The target was a DNA-binding protein from Gammaproteobacteria, possibly a single domain of it: MSIDDEIRAHLERLGVVPLLGGLIPESVTAELLGYAPSYLRRLAAAGQPPLPYVRRGNRRFYKVDDIRRFATETVG

The starting binder was a nanobody: QVQLVESGGGLVQPGGRLRLSCAASGFTLSKRNIQWYRQSPGTERELVAAINASGSLTDYGDSVKGRFTISRDNAKTTVYLEMNSLKPEDTATYYCSAPRFLGAYWGRGTQVTVSS

Structure prediction before any mutation:
Amino acid sequence: MSIDDEIRAHLERLGVVPLLGGLIPESVTAELLGYAPSYLRRLAAAGQPPLPYVRRGNRRFYKVDDIRRFATETVG
Amino acid sequence: QVQLVESGGGLVQPGGRLRLSCAASGFTLSKRNIQWYRQSPGTERELVAAINASGSLTDYGDSVKGRFTISRDNAKTTVYLEMNSLKPEDTATYYCSAPRFLGAYWGRGTQVTVSS
């Protein structure tokens, strides 16, 4: 099972549908990656996110591709 | 195999100091944020401190701010929690944690007991 399949399965369990371009909300990204939600927000706000994000209005979103890359680096 | 091993816990009097260590193996620590949590019996685990990969951004729980300092030594693949002015309320099992896909890696914890 690929990392992409695992992400999709996890999103399905949460009832989350990615936005166009594979965009995942910040809070869901924190859950996927094991960050305290407040800390991921603080890192992003300080210009030091652990992975790239895309801003839509006042909200941050993370691309599935970038989440996959992070997962590859953090899964042994 | 990813491993996180906490050490440095123990029994200390109020006002005392301890330095906890979290030794990491099986991943590239220098690319990872690390979080310290603690848990007392009958309570939920609470975030104590966090440090980003470069060490440039730290965060602390309100109850420990000003007393605890988190730091990292990537050459030794270790993250530290310096605990000063310890109080009985700091008594807990302390865990280090590394974010990972679909969860986090956790150590087994180290006990800190602050008692006269």

The site ran from helical target residues I3, E6, I7 and H10, through the stretch from L32 to Q48, to I67, F70, A71 and the end of the chain. It offered hydrophobic side chains and tyrosines, along with a loop at G34, Y35 and A36. Residues are numbered sequentially along each chain, without an antibody numbering scheme. All structures and binding outcomes here were computed, not measured.

## Variant 1

Introducing A50G in CDR2 with P99M and F101N in CDR3 brought a predicted decline in binding. Neither this variant nor the starting design could be placed reliably on the target, so contacts offered no explanation. The starting design remained the current lead.

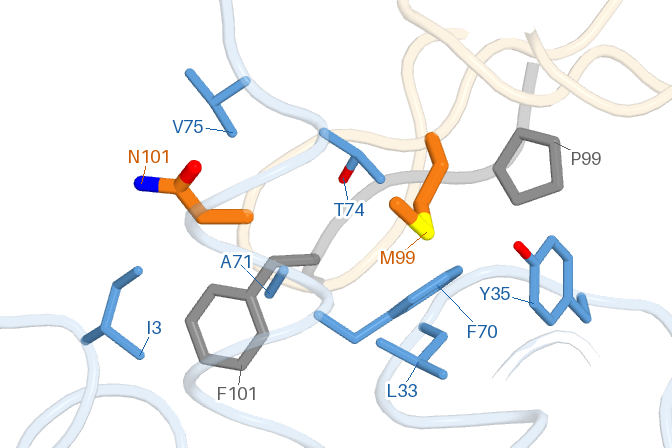
F101N and P99M are shown with target I3, L33, Y35 and F70, with old side chains gray, new ones orange and target residues blue. Each close-up shows one of several predicted models, with close polar atoms joined by dashes; the discussion ignores those that don't recur across predictions.

## Variant 2

Predicted binding after L57V, G103S and A104P was far better than that of the current lead. A well-defined complex now emerged. In CDR2, V57 rested against target L43, A46 and Q48, and its backbone hydrogen-bonded to target Y39. In CDR3, P104 lay against target G34, while S103 made no lasting contact.

Valine may have fitted more compactly than leucine, and proline may have stiffened the loop, but their contributions could not be separated. All three replacements were carried forward in the new lead.

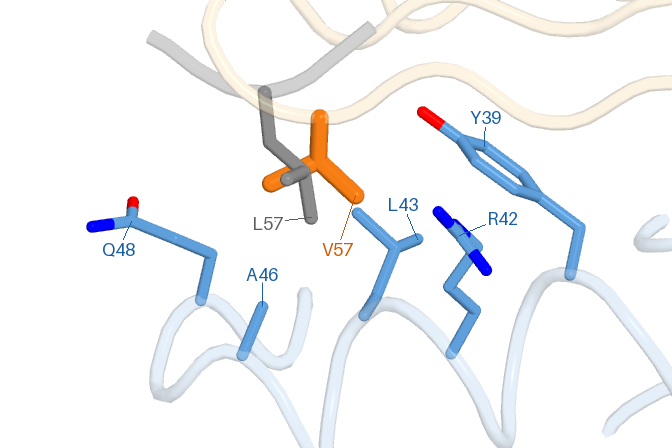
L57V is shown with target Y39, L43, A46 and Q48.

## Variant 3

Judged against the current lead, the F101P variant's modelled hold on the target was far looser. F101 had nestled among target I3, E6, I7, I67 and A71, a mostly hydrophobic patch. With proline, no reliable binding arrangement was found. Its small ring probably could not fill that space, and it also restricts the backbone.

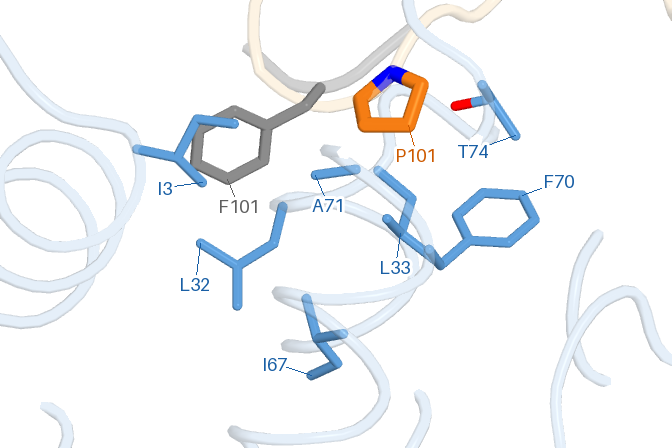
F101P is shown with target I3, L32, I67 and A71.

## Variant 4

Carrying L102E, the binder was predicted to be much weaker than the current lead. L102 had lain against target E6, H10 and L32 and shared a backbone-to-backbone hydrogen bond with L32. The variant had no dependable placement. Glutamate likely suited this spot poorly, replacing a greasy side chain with a negative charge beside target E6.

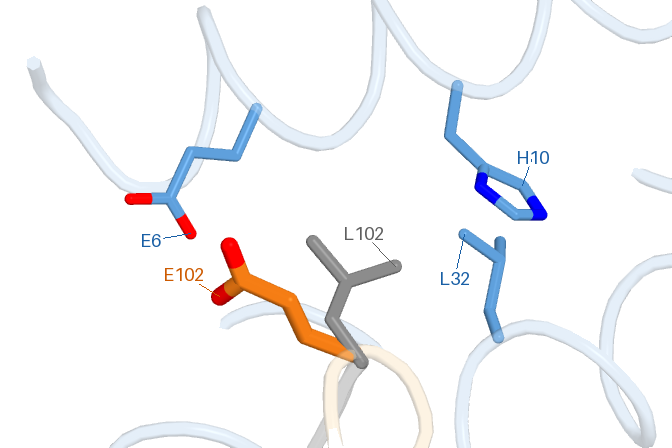
L102E, laid onto the earlier design's pose, is shown with target E6, H10 and L32.

## Variant 5

In the variant with R32F, P99A and F101P, the computed hold on the target was much weaker. In the lead, binder R32 touched target T74 and hydrogen-bonded to its backbone, P99 met target G34 and Y35, and F101 occupied its hydrophobic patch. The variant could not be positioned with confidence. Since F101P alone had been very costly, this said little about the other two replacements.

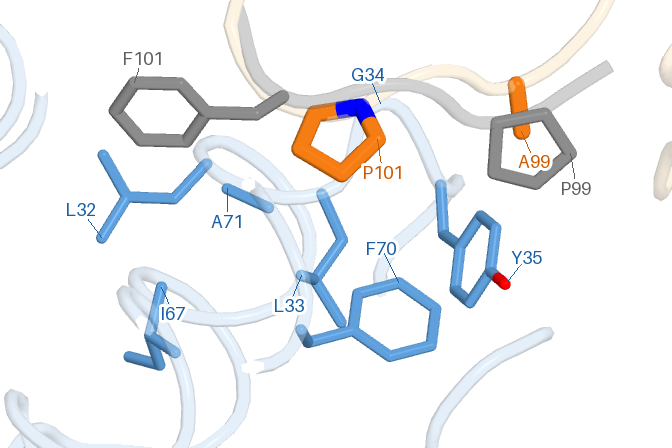
F101P and P99A are shown with target G34, Y35, I67 and A71.

## Variant 6

Per the model, binding after R100F moved sharply downward from the current lead. R100 in CDR3 had formed a backbone-to-backbone hydrogen bond with target L33, and the variant had no trustworthy placement. Phenylalanine can make the same backbone bond, so the contacts did not explain the drop. A rigid ring may have disturbed the loop's shape.

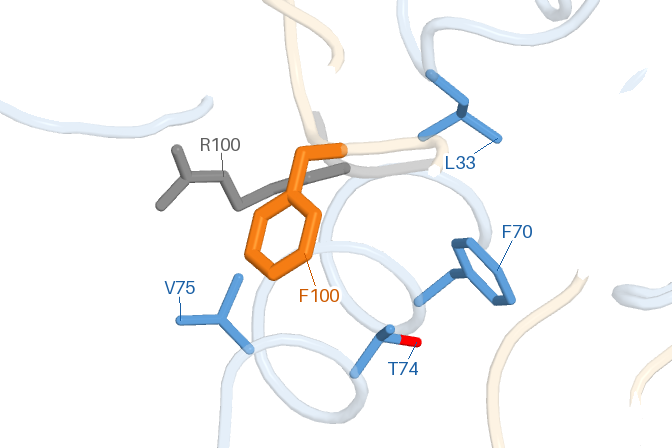
R100F is shown with target L33, F70, T74 and V75.

## Variant 7

Introducing V57Y gave a predicted decline in binding. Like valine, tyrosine touched target L43 and A46. It also lay against target Y39 and R42, but gave up the contact with Q48 and the backbone hydrogen bond to Y39. Nearby, binder N52 lost target L43, and binder T58 lost its backbone hydrogen bond to target R42. The larger side chain seemed to gain contacts at its neighbors' expense.

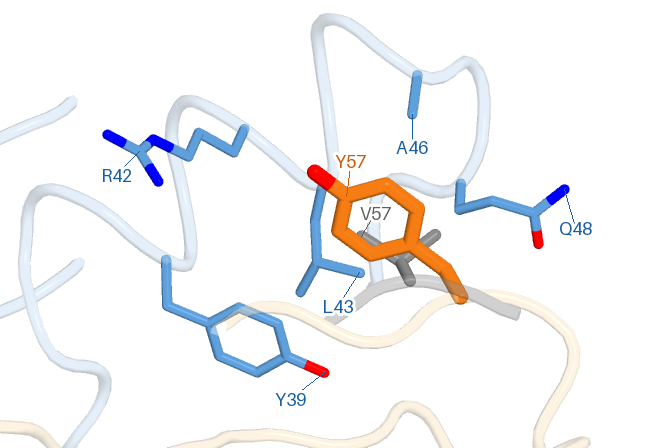
V57Y is shown with target Y39, R42, L43, A46 and Q48.

## Variant 8

Predicted binding after Q35Y was far worse than that of the current lead. Binder Q35 had hydrogen-bonded to the backbone of target G34 and A36 while lying against target Y35 and Y39. No convincing complex emerged with tyrosine. A glutamine amide can both donate and accept hydrogen bonds along a loop's edge, which the bulkier ring probably could not reproduce.

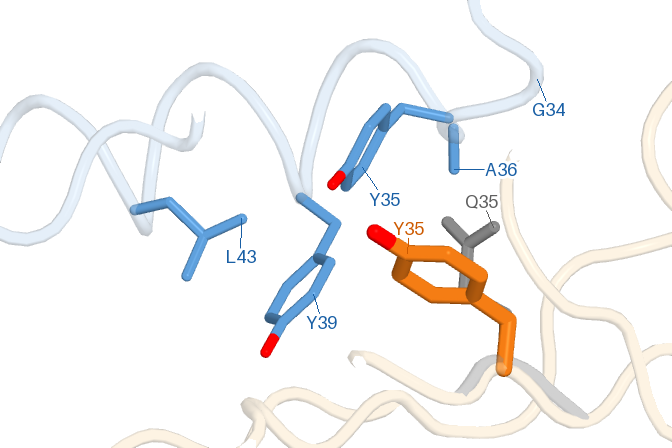
Q35Y, laid onto the earlier design's pose, is shown with target G34, Y35, A36 and Y39.

## Variant 9

Against the current lead, the variant with A50V, I51R and D59Y had a far looser predicted hold. These CDR2 positions had surrounded target Y39: A50 and D59 pressed against it, and I51 grazed it. D59 also met target R42, an opposite charge. The variant's placement was uncertain. Crowding around Y39 or loss of the acid could have contributed, but no single replacement could be blamed.

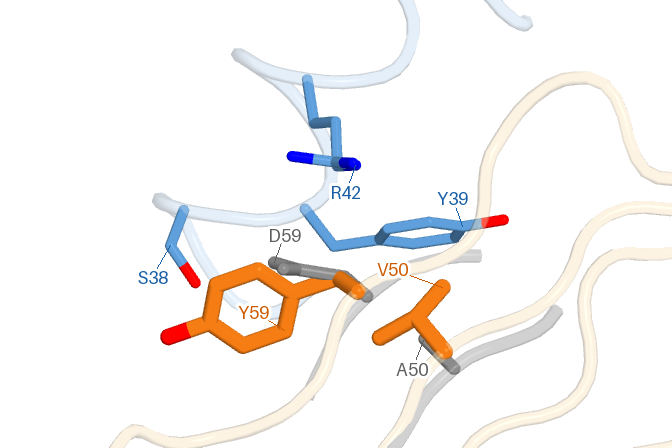
D59Y and A50V, laid onto the earlier design's pose, are shown with target S38, Y39 and R42.

## Variant 10

Carrying V57H, the binder was expected to bind much more weakly than the current lead. Histidine kept valine's contacts with target L43, A46 and Q48 but lost the backbone hydrogen bond to Y39. Binder Y37 gained a contact with target A36, while binder Q35 lost one with target Y35.

As with V57Y, the N52 contact and T58 hydrogen bond disappeared, suggesting that a ring here unsettled CDR2. Histidine is smaller than tyrosine yet fared worse, so its polarity may also have mattered beside target L43.

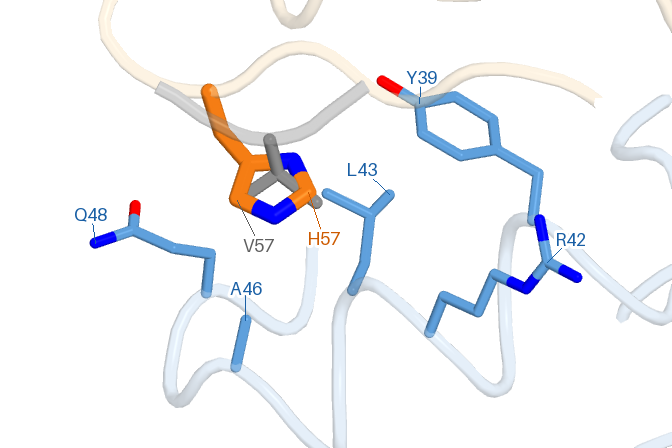
V57H is shown with target Y39, L43, A46 and Q48.

## Variant 11

In the R100Y variant, the modelled hold on the target was much weaker. Where the lead had a backbone hydrogen bond between R100 and target L33, this variant gave no reliable complex. Tyrosine's hydroxyl did not avert the outcome seen with phenylalanine, which suggested that the aromatic ring was the shared problem.

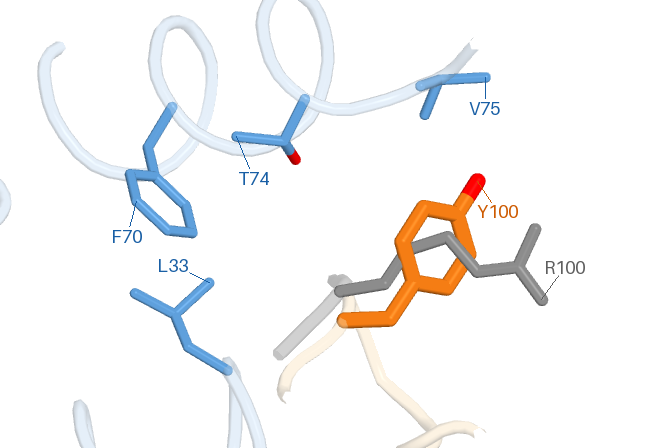
R100Y is shown with target L33, F70, T74 and V75.

## Variant 12

Per the model, binding after R32N, N33M and P99V fell far below the current lead. Binder R32 had engaged target T74, N33 had touched and hydrogen-bonded to target Y35, and P99 had rested on target G34 and Y35. The variant found no dependable position. Losing asparagine's polar group or proline's rigidity might have mattered, but the effects were entangled.

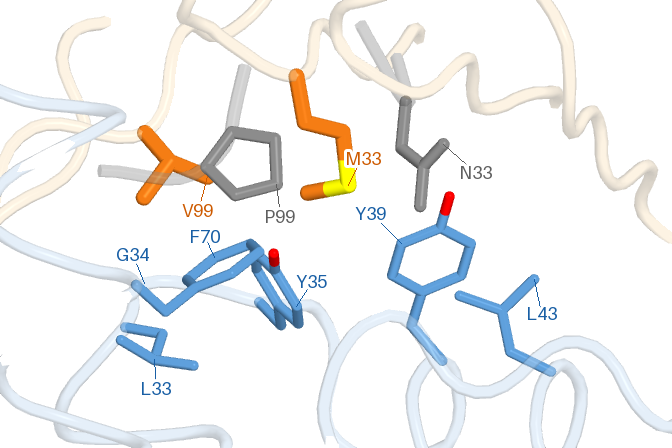
P99V and N33M are shown with target G34, Y35 and Y39.

## Variant 13

Introducing L102W produced a large predicted decline in binding. Tryptophan still touched target E6 and H10, reached I7 and added a hydrogen bond to E6. However, it lost both leucine's side-chain contact and its backbone bond with target L32.

Binder F101 picked up target L33, but binder Q35, Y37 and P104 lost interactions with target Y39, A36 and G34, respectively. The large ring probably shifted the binder, at a cost that one new hydrogen bond could not repay.

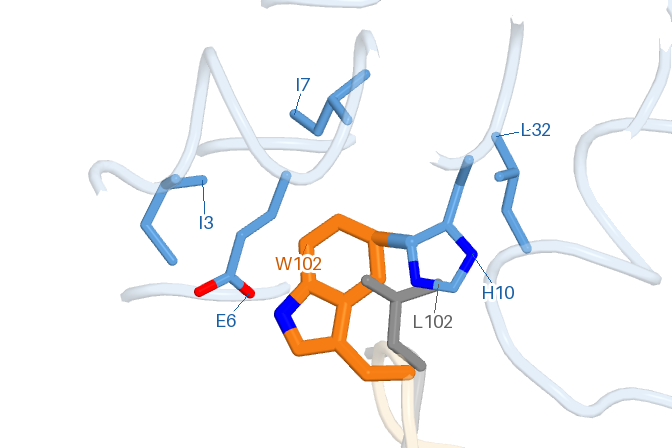
L102W is shown with target E6, I7, H10 and L32.

## Variant 14

Computed binding after P99F, F101Y and P104L was far worse than that of the current lead. Both prolines had lain against target G34, with P99 also touching Y35, and F101 had filled the hydrophobic patch. No credible placement remained. Removing two prolines may have loosened CDR3, and the added hydroxyl may have been hard to bury, though neither idea was tested separately.

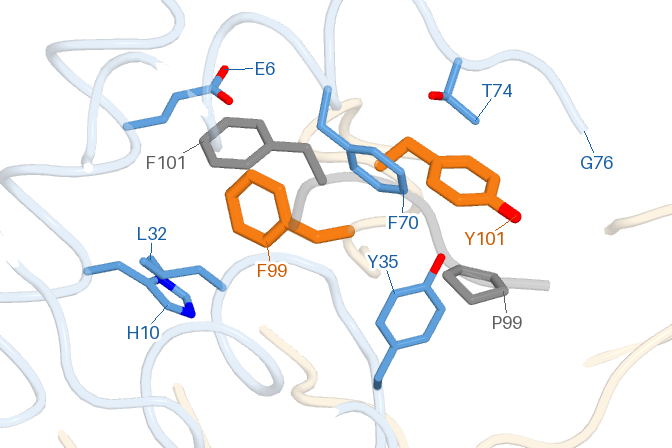
F101Y and P99F are shown with target E6, L32, Y35 and F70.

## Variant 15

Compared with the current lead, the variant with R100Y, F101L and L102F had a far looser modelled hold. Both backbone bonds, to target L33 and L32, survived, and F102 added target I7 to leucine's contacts. L101 kept target I7 and A71 and gained L32 and L33, but lost I3, E6 and I67. Binder Q35 lost target Y39, and binder Y37 lost its hydrogen bond to target A36.

Keeping the CDR3 backbone bonds was evidently not enough. R100Y had been very costly alone, so the other replacements' share was unclear.

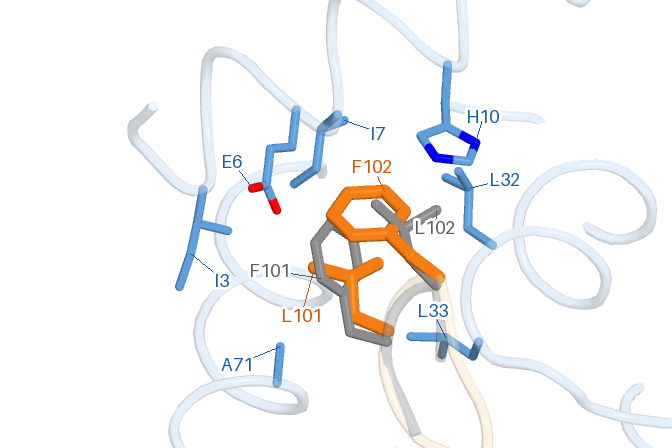
F101L and L102F are shown with target I3, I7, H10, L32 and A71.

## Variant 16

Carrying N33D, the binder was predicted to be stronger than the current lead. Asparagine at this CDR1 position had touched and hydrogen-bonded to target Y35. Aspartate lay against both target Y35 and Y39 and directed its hydrogen bond to Y39. The binder's backbone bond to Y39 switched from V57 to I51, and P99 lost its contact with target G34.

A carboxylate is a strong acceptor for a tyrosine hydroxyl, which may explain the gain from so small a change in shape. N33D was carried forward in the new lead.

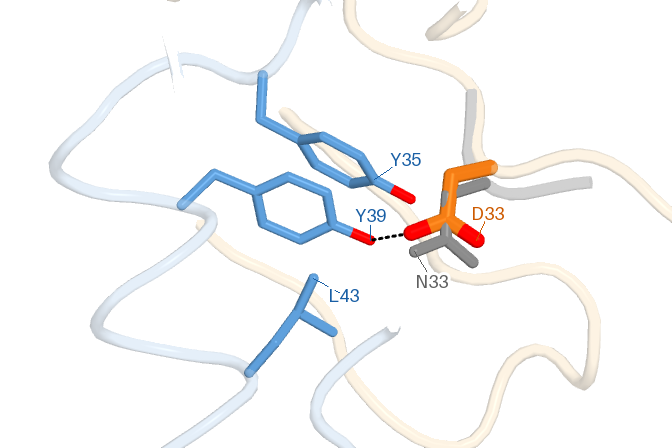
N33D is shown with target Y35, Y39 and L43.

## Variant 17

In the variant with Q35Y, I51F and S56A, the predicted hold was much weaker than the current lead's. The new tyrosine still touched target Y35 and Y39 but lacked glutamine's hydrogen bonds to the target backbone. F51 only grazed target Y39, losing the backbone bond, and position 56 brushed target Q48 as before.

Binder D33 switched its hydrogen bond to target Y35, L47 lost target A36, and T58 lost its bond to target R42. The thinner polar network was consistent with the earlier Q35Y result, although all three replacements could have contributed.

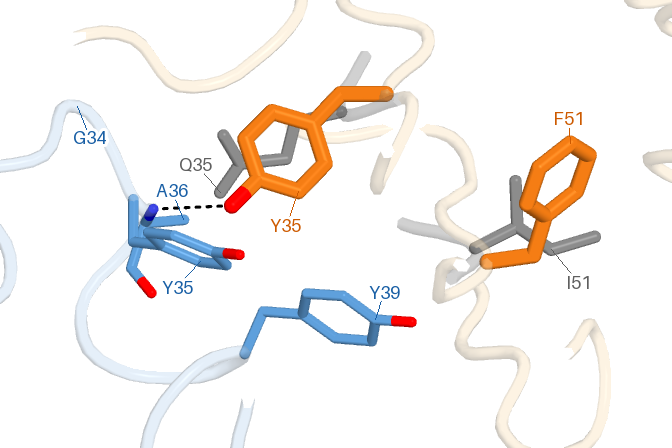
Q35Y and I51F are shown with target G34, Y35, A36 and Y39.

## Variant 18

Per the model, binding after F27S, D33Q and F101L dropped steeply from the current lead. S27 lost a marginal contact with target G76. Q33 engaged target Y35 but no longer Y39, and L101 again gained target L33 while losing I3, E6 and I67.

Binder Q35 and I51 also lost interactions with target Y39, while S56 and V57 gained hydrogen bonds to target Q48 and Y39, respectively. A less filled hydrophobic patch and the missing carboxylate were both plausible causes.

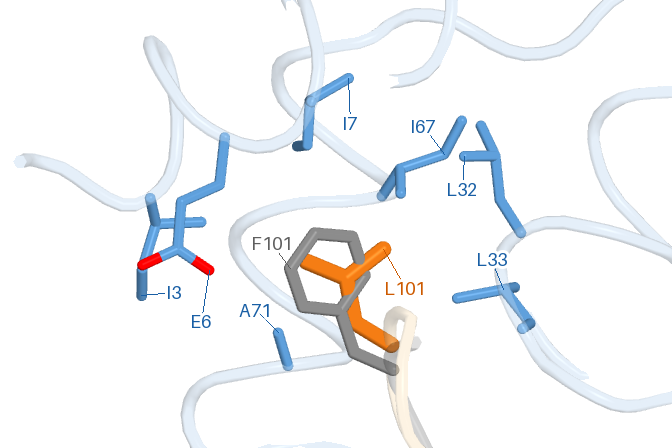
F101L is shown with target I3, I7, L32, L33 and I67.

## Variant 19

Introducing K31R, R32H and R100Q brought essentially no shift in predicted binding, and the current lead stayed. Position 31 made no steady contact either way, and position 32 lost only a glancing one with target V75. Q100 kept the backbone bond with target L33, and binder P99 regained target G34. Position 100 apparently did not need a positive charge, since flexible, polar glutamine was tolerated in this combination.

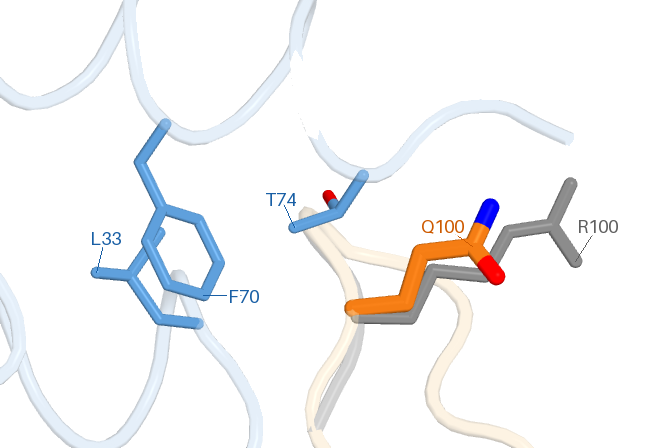
R100Q is shown with target L33, F70 and T74.

## The best design and what the target favors

Variant 16 was the best design overall, carrying N33D, L57V, G103S and A104P. It had a confidently modelled interface and far better predicted binding than the start.

Its sequence was: QVQLVESGGGLVQPGGRLRLSCAASGFTLSKRDIQWYRQSPGTERELVAAINASGSVTDYGDSVKGRFTISRDNAKTTVYLEMNSLKPEDTATYYCSAPRFLSPYWGRGTQVTVSS

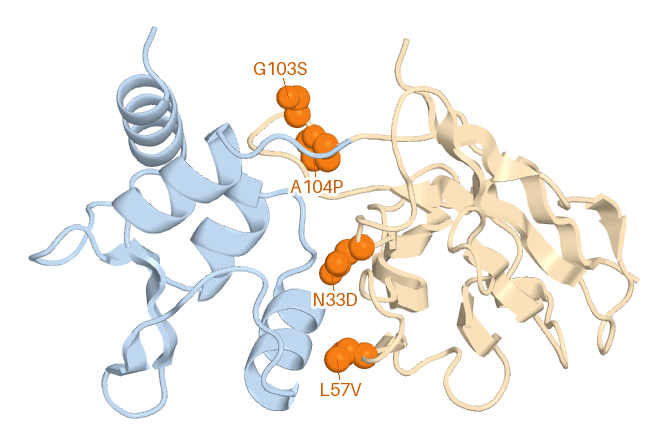
The whole final complex is shown with the target pale blue, the binder pale orange and the side chains that differ from the start as orange spheres.

In CDR3, the predictions favored phenylalanine at 101 to fill the patch around target I3, I7, L32, I67 and A71, and a medium-sized hydrophobic leucine at 102. Backbone bonds from binder 100 and 102 to target L33 and L32 held this segment in place, with a flexible polar side chain preferred at 100. Prolines at 99 and 104 lay against the target loop, though neither was tested alone.

Around target Y35 and Y39, the predictions favored aspartate at binder 33 and glutamine at 35, supported by framework Y37 and L47 at target A36. CDR2 completed the interface, with A50, I51 and N52 at target Y39, T58 and D59 at R42, and a compact valine at 57 against L43 and A46.

The predictions argued against aromatic rings at binder 35, 57 and 100, proline at 101, and glutamate or tryptophan at 102. They favored side chains that fit closely while preserving their neighbors' hydrogen bonds.